Interviewer: The target is a DUF4296 domain-containing protein from Catalimonadaceae.

Target sequence: MRNLVIYFLIICFTGFACNTPDELIQRPANLLSKKQMTSLLIDLHLAEAKMSYTNVRSADSLEMLYRNYEYAIFEEHGVTDSAYFRSYEYYLDHMEQMEEIYTAVVDSFSVMNSQEKAKDLEIANR

Starting binder sequence: SLYEETLKEMLALLKEIKKNNPDMSDKEWKKQAKEVFKELAAFALNGEEGAEEVLEKVKKRRKQ

This is the structural model for those sequences.
Amino acid sequence: MRNLVIYFLIICFTGFACNTPDELIQRPANLLSKKQMTSLLIDLHLAEAKMSYTNVRSADSLEMLYRNYEYAIFEEHGVTDSAYFRSYEYYLDHMEQMEEIYTAVVDSFSVMNSQEKAKDLEIANR
Amino acid sequence: SLYEETLKEMLALLKEIKKNNPDMSDKEWKKQAKEVFKELAAFALNGEEGAEEVLEKVKKRRKQ
């Protein structure tokens, strides 16, 4: 602990952004609602999971594939990429709201997993 | 659920990292936060027992 604080003091010689987080990071005009962010993040994380099953091994090719999924998801939700990224940055600076968003995301995945198990059990009991 | 418990631990860690490292660049902290949320979502989607592994990775990042 003590040594970590000393290291951080030394590293800060490069000048610091003297900004207060909330007052200087204003709510963007096109801030996506927590519900919109939840829906987008669900789809974006699903797309990211699909990429883990691909045989594409080039980092550049994987990035392009993910970017294609992103654009399709943004278009499907009727949002711009800039609105999404600005909203994501805003919520990273407002962690109580980000917690609400990610609670809903993981709850949705938990429900999906339970629904898959319920379907499997129903089929087995036929 | 294990996913909600893991989320709470990850958020607590992110808050501690920011609190204990006030001079860490906003870009670097947000980079770490994005990776933490990415791992959480992957565990929640796959239903794996890796929540404890995620917690250990997060704890190691906190010590850095």
């Amino acid at each position: 602990m003590r040594n970590l604080v000393i290291y951080f003091l030394i590293i800060c010689f490069t000048g610091f952004a003297c900004n207060t987080p909330d007052e200087l990071i204003q709510r963007p005009a096109n801030l996506l609602s927590k519900k919109q962010m939840t829906s987008l993040l669900i789809d974006l994380h699903l797309a990211e999971a699909k990429m883990s099953y691909t045989n594409v091994r080039s980092a550049d090719s994987l990035e392009m594939l993910y970017r294609n999924y992103e654009y399709a998801i943004f278009e499907e939700h009727g949002v711009t990429d800039s609105a999404y990224f600005r909203s994501y940055e805003y919520y990273l600076d407002h962690m109580e709201q980000m917690e609400e968003i990610y609670t809903a995301v993981v709850d949705s995945f938990s429900v999906m997993n339970s629904q898959e198990k319920a379907k499997d059990l129903e089929i087995a009991n036929r | 659920s294990l996913y909600e418990e893991t989320l709470k631990e990850m958020l607590a860690l992110l808050k501690e990292i920011k609190k204990n490292n006030p001079d860490m660049s906003d870009k670097e902290w947000k980079k770490q936060a994005k990776e933490v949320f990415k791992e959480l979502a992957a565990f929640a989607l796959n239903g794996e027992e890796g929540a404890e592994e995620v917690l250990e990775k997060v704890k190691k990042r906190r010590k850095q």

Designer: All structures and outcomes here are computed by a prediction model rather than measured, so real binding may differ.

Interviewer: What do Leu14Met and Phe37Leu do to the starting binder?

Designer: Predicted binding is about the same, so neither is kept. Met14, in the binder's first helix, sits more closely against target Met95. In the second helix, the smaller Leu37 holds target Met98 and Tyr102 but loses Leu92 and Met95. The binder shifts, and the gain and loss may offset each other.

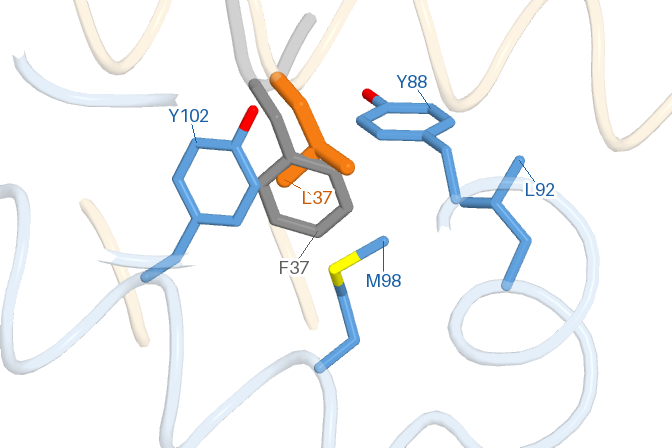
Phe37Leu near target Leu92, Met98 and Tyr102, with the old side chain gray, the new one orange and target residues blue. Only one of the repeated predictions is pictured each time, with dashes for its possible hydrogen bonds; the discussion ignores those that don't recur across predictions.

Interviewer: How about Leu14Phe, Lys38Leu and Ala44Val?

Designer: They are predicted to impair binding severely, and the model cannot place this variant reliably. In the working design, Lys38 forms a salt bridge with target Glu48, while Ala44 fits against target Val106 and Phe109. Losing the charge or crowding either of the other positions could be responsible.

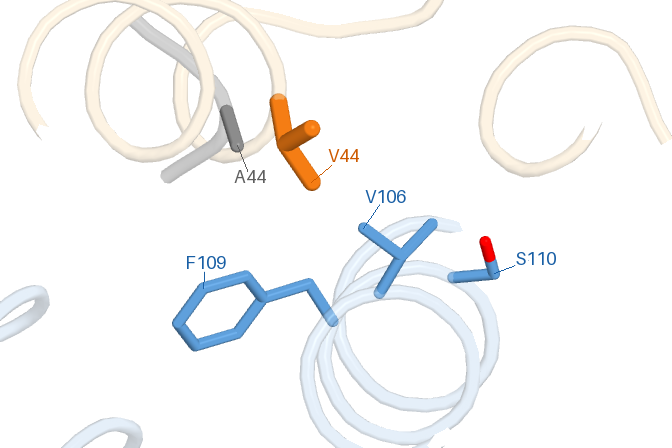
Ala44Val with target Val106, Phe109 and Ser110.

Interviewer: And Leu7Gln, Ala33Ser and Leu40Phe?

Designer: Predicted binding hardly changes, and the working design stays. Leu7 lies against target Tyr102 and Thr103. Glutamine keeps the former contact and hydrogen-bonds to target Thr103 and the backbone of Glu99, which may compensate for its polarity. In a shifted pose, Phe40 adds target His45 and Tyr102 to its Val106 contact, while Ser33 has no steady partner.

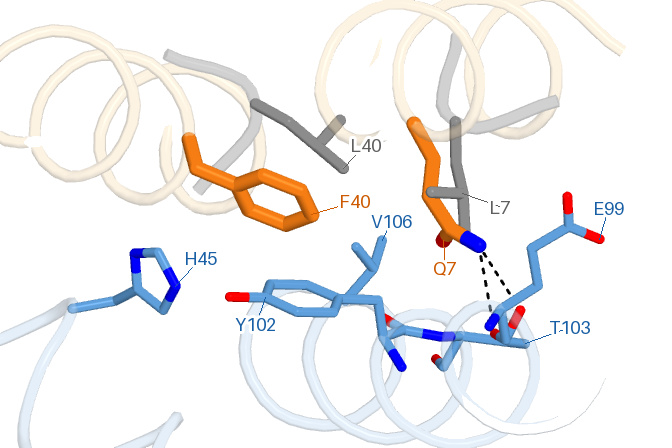
Leu7Gln and Leu40Phe among target His45, Glu99, Tyr102, Thr103 and Val106.

Interviewer: What happens with Asp23Ile and Lys30Asn?

Designer: Binding is expected to stay level, so neither carries forward. Loop position 23 has no steady target contact. Asn30 trades salt bridges with target Glu89 and Asp93 for a hydrogen bond to Glu89. The binder moves and its Lys18 pairs with target Asp93, perhaps making up the difference.

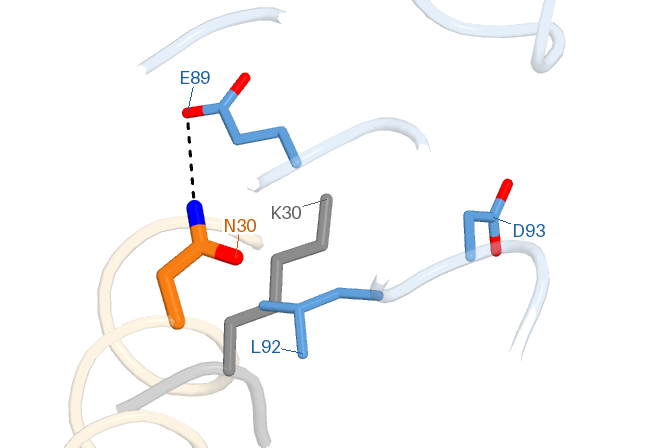
Lys30Asn beside target Glu89, Leu92 and Asp93.

Interviewer: What about Glu4Tyr with Ala41Val?

Designer: Predicted binding is weaker. Tyr4 removes a negative charge near target Asp107 but only grazes the surface. Val41 reaches target Tyr102 and Phe109 as well as His45, yet the binder shifts: its Lys34 loses a salt bridge to target Glu89, and its Leu45 leaves target His45 and Leu46. The branched valine may be too bulky here.

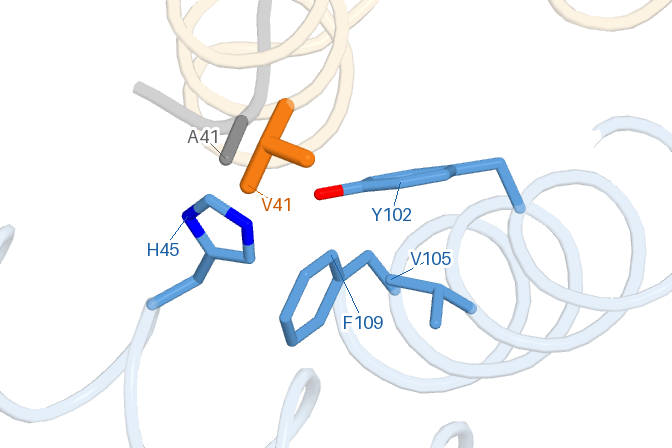
Ala41Val with target His45, Tyr102, Val105 and Phe109.

Interviewer: And Glu4Arg with Lys34Arg?

Designer: This pair is predicted to improve binding, and both enter the working design. Near the start of the first helix, Arg4 replaces a like-charge encounter with target Asp107 with a salt bridge, and also rests on target Thr103. Arg34 keeps lysine's contacts with target Tyr88, Glu89 and Leu92. The charge reversal is a plausible explanation, though this variant doesn't separate the two.

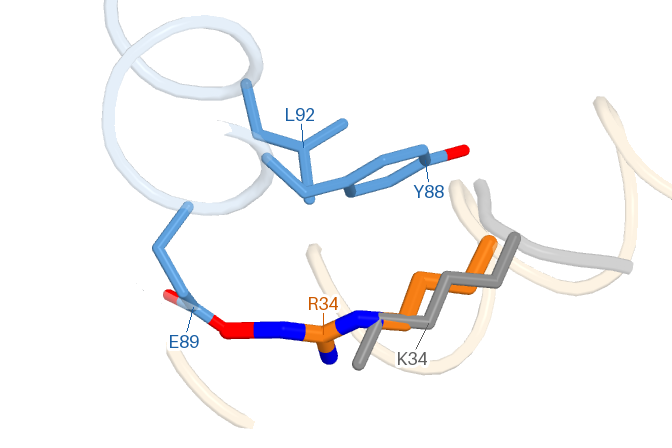
Lys34Arg beside target Tyr88, Glu89 and Leu92.

Interviewer: How do Lys30His and Gly47His fare?

Designer: They are expected to hurt binding badly. Histidine is shorter than lysine and mostly uncharged, and His30 gives up the bridges to target Glu89 and Asp93, lying instead against target Tyr84, Phe85 and Tyr88. Loop residue His47 only brushes target Lys117. The pose changes and binder Tyr3 and Arg4 lose contacts, which may matter more than the bridges, since asparagine at 30 is tolerated.

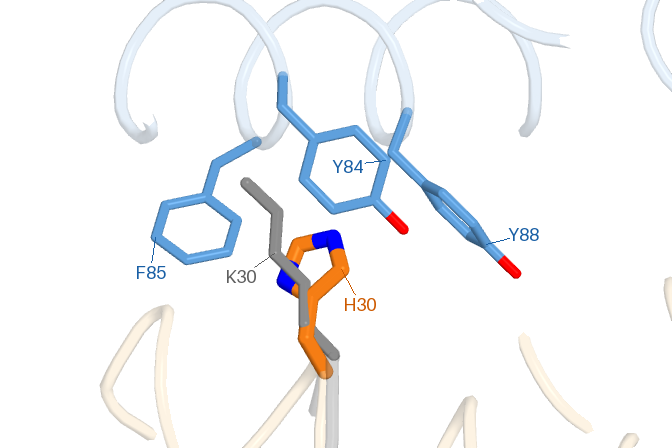
Lys30His with target Tyr84, Phe85 and Tyr88.

Interviewer: What do Leu7Asn and Phe37His do?

Designer: They weaken predicted binding. Asn7 keeps target Tyr102 but loses Thr103. Phe37 fills a hydrophobic patch formed by target Leu92, Met95, Met98 and Tyr102, whereas His37 makes only glancing contacts in a shifted pose. A polar ring probably suits that patch poorly, though either substitution could contribute.

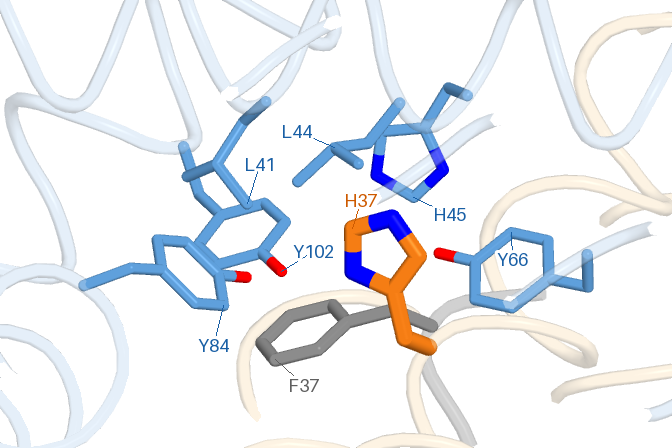
Phe37His among target Leu41, His45, Tyr84 and Tyr102.

Interviewer: And Arg34Val with Phe37Ala?

Designer: Predicted binding is far weaker, with no trustworthy placement of the binder. Valine cannot reproduce arginine's bridge to target Glu89, and alanine is too small to cover the hydrophobic patch. Removing both likely leaves the middle of the second helix with little grip.

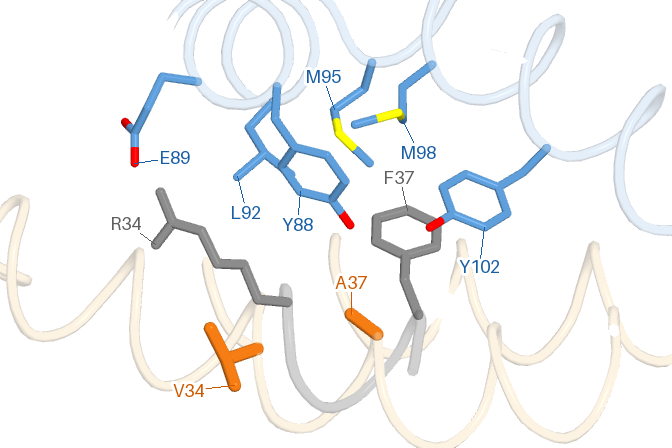
Arg34Val and Phe37Ala laid onto the earlier pose, near target Glu89, Leu92, Met95, Met98 and Tyr102.

Interviewer: What about Leu11Ile alone?

Designer: It is expected to help binding and joins the working design. Both side chains lie against target Glu99 from the first helix. Binder Leu7 now touches that glutamate too, while binder Tyr3 loses a hydrogen bond to target Asn113. Isoleucine's branching may adjust the local fit, but the contacts don't clearly explain the gain.

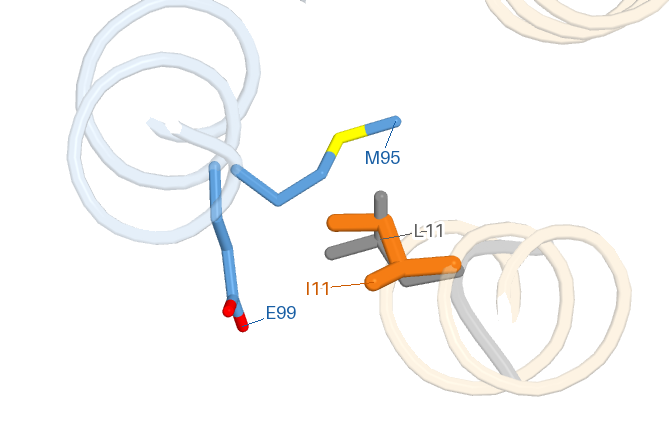
Leu11Ile beside target Met95 and Glu99.

Interviewer: How about Arg4Asp, Lys15Ala and Phe37Tyr?

Designer: Together they are predicted to impair binding greatly. Asp4 loses the bridge to target Asp107 and puts a negative charge on a helix facing acidic residues. Ala15 gives up a faint contact with target Met95. Tyr37 also loses that methionine, and its hydroxyl may be unwelcome in the hydrophobic patch. Their individual costs are unresolved.

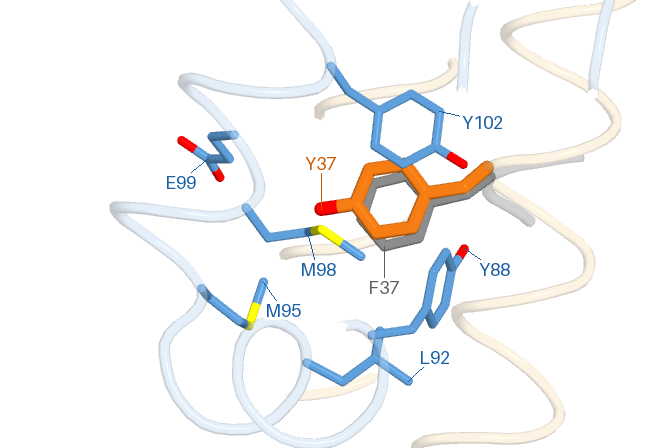
Phe37Tyr among target Leu92, Met95, Met98 and Tyr102.

Interviewer: What happens with Glu5Lys, Leu45Ile and Ala51Met?

Designer: Predicted binding is stronger, and all three are kept. Late in the second helix, binder Ile45 retains target Leu46 and Phe109 and adds target His45 and Ala49, suggesting a better shape for this largely nonpolar surface. Binder Tyr3 regains its hydrogen bond to target Asn113. Lys5 and the third helix's Met51 have no steady target partners but could help indirectly.

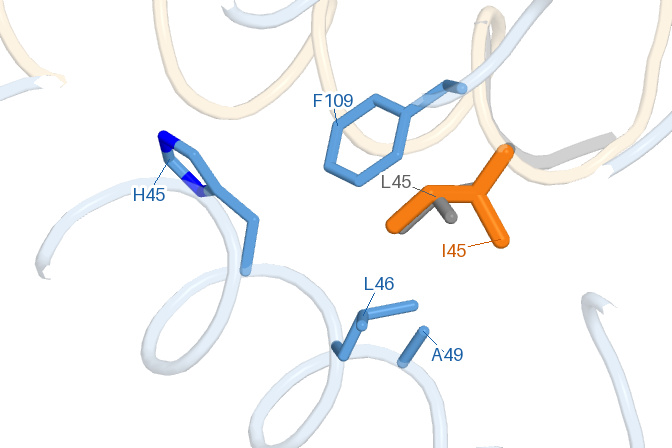
Leu45Ile with target His45, Leu46, Ala49 and Phe109.

Interviewer: And Met10Pro with Leu14Ile?

Designer: Predicted binding falls sharply. Ile14 sits closer against target Met95, and position 10 has no steady target contact before or after, but binder Tyr3 loses its hydrogen bond. Proline lacks the backbone hydrogen that helical bonding needs, so it may distort the first helix.

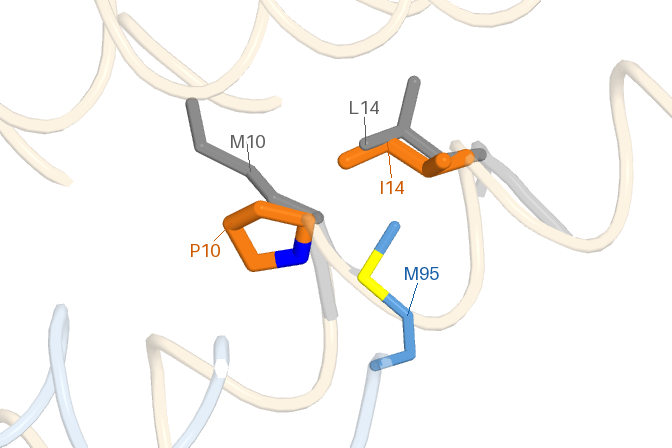
Met10Pro and Leu14Ile with target Met95.

Interviewer: What about Arg4Glu, Thr6Val and Met10Pro?

Designer: This variant is expected to hurt binding greatly. Glu4 loses arginine's contacts with target Thr103 and Asp107, Val6 merely skims target Val106, and binder Ala44 parts from target Phe109. Charge repulsion and a disturbed helix could both contribute.

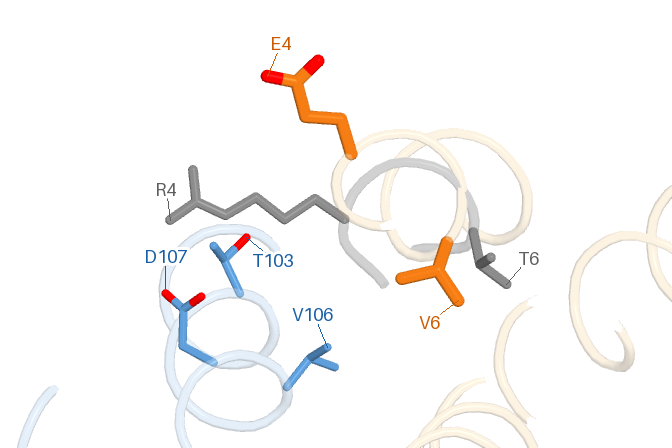
Arg4Glu and Thr6Val with target Thr103, Val106 and Asp107.

Interviewer: What does Met10Pro do by itself?

Designer: It is enough to make predicted binding far weaker. The only contact lost is binder Tyr3's hydrogen bond to target Asn113, which also disappears in the favorable Leu11Ile variant. That points toward damage to the binder's own structure, through a kinked helix or the loss of methionine's internal packing.

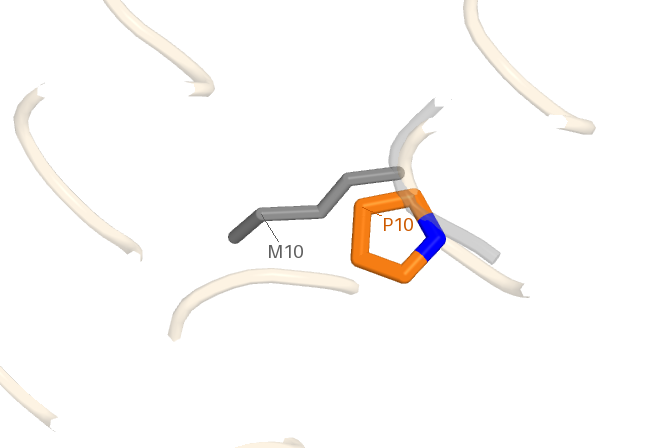
Met10Pro, with no target residue close enough to be drawn.

Interviewer: And with just Arg4Glu and Met10Pro?

Designer: Predicted binding is again much weaker than the working design's. Glu4 lets go of target Thr103 and Asp107, binder Lys8 loses its bridge to target Glu99, and binder Leu40 leaves target Val106. Since proline alone is so damaging, glutamate's share is unclear.

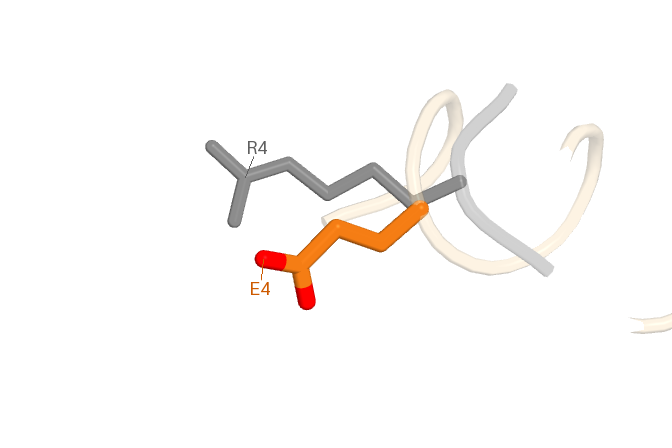
Arg4Glu, with no target residue near enough to show.

Interviewer: How do Leu40Phe and Gly47Thr fare?

Designer: They are predicted to impair binding. Phe40 keeps target Val106 and adds Tyr102, while Thr47 loses a light touch on target Asn113, and the binder shifts. Phe40 also appears in an earlier neutral variant, so its effect may depend on its neighbours, or the loop may need glycine's flexibility.

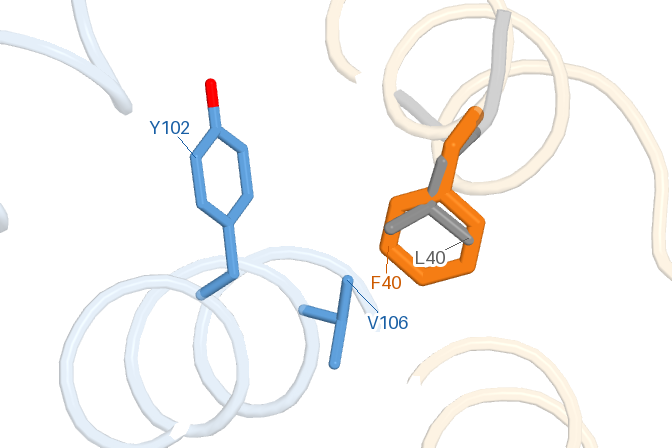
Leu40Phe beside target Tyr102 and Val106.

Interviewer: What about Arg4Glu, Met10Pro and Lys15Ala?

Designer: Expected binding drops steeply. The bridges from binder positions 4 and 8 to target Asp107 and Glu99 disappear, as does position 15's slight contact with target Met95. Proline could account for the result, so this says little about Ala15.

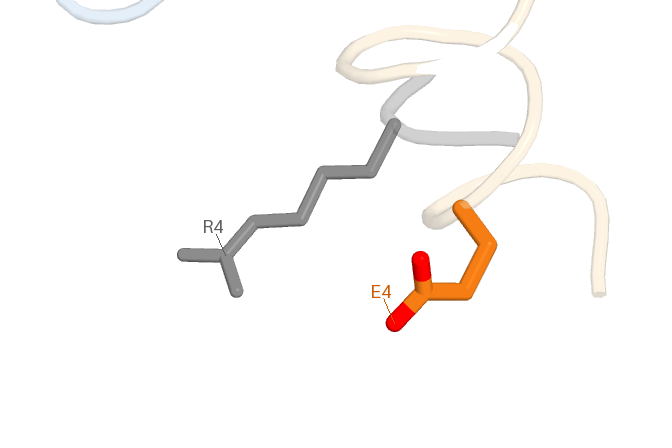
Arg4Glu, with the old binder laid onto the new pose and no target residue within drawing range.

Interviewer: And Arg4Glu, Thr6Val and Val36Leu?

Designer: Predicted binding is weaker, and the working design stands. Glu4 still touches target Thr103 and Asp107, but like charges now meet where there was a salt bridge. Val6 has no steady partner, and Leu36 reaches target Leu9 as the binder shifts. This fits a preference for positive charge at position 4, without isolating it.

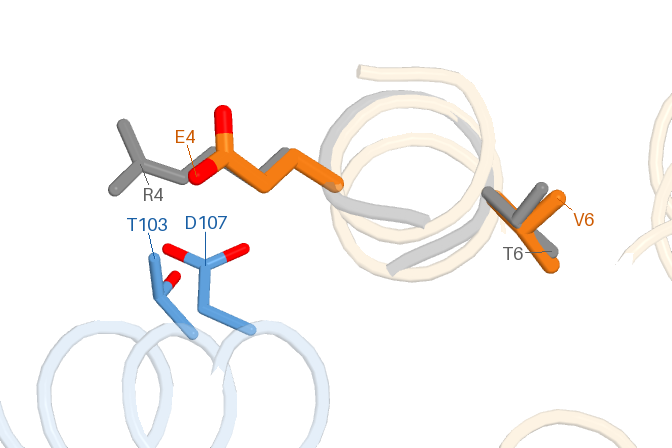
Arg4Glu and Thr6Val with target Thr103 and Asp107.

Interviewer: Which design comes out best overall?

Designer: The one carrying Glu4Arg, Glu5Lys, Leu11Ile, Lys34Arg, Leu45Ile and Ala51Met. Its predicted binding is far stronger than the starting binder's, and its interface is modelled with confidence.

Final binder sequence: SLYRKTLKEMIALLKEIKKNNPDMSDKEWKKQAREVFKELAAFAINGEEGMEEVLEKVKKRRKQ

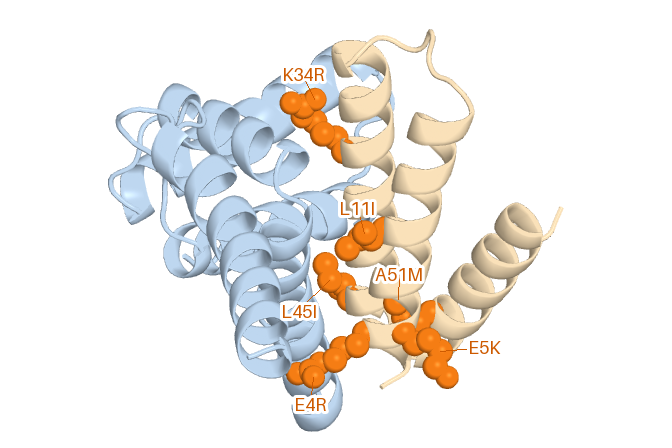
The final complex, with the target pale blue, the binder pale orange and side chains that differ from the start as orange spheres.

Interviewer: So what does this target want from a binder?

Designer: The predictions favor two helices presenting a hydrophobic face bordered by positive charges. On the second helix, Phe37 covers target Leu92, Met95, Met98 and Tyr102, Leu40 meets target Val106, small alanines fit at 41 and 44, and Ile45 reaches target His45, Leu46, Ala49 and Phe109. On the first, Tyr3 lies against target Val106 and hydrogen-bonds to Asn113, while Leu7 and Ile11 supply aliphatic contacts around target Glu99.

Around that face, Arg4 pairs with target Asp107, Lys8 with target Glu99, Lys30 and Arg34 with target Glu89, and Lys38 with target Glu48. Hydrogen-bonding glutamine at 7 and asparagine at 30 appear tolerable.

The clearest thing to avoid is proline at binder position 10, even though it makes no steady target contact. Less certainly, because the evidence comes from combined substitutions, the predictions also disfavor acidic residues at 4, polar or tiny side chains at 37, and extra bulk at 41 and 44.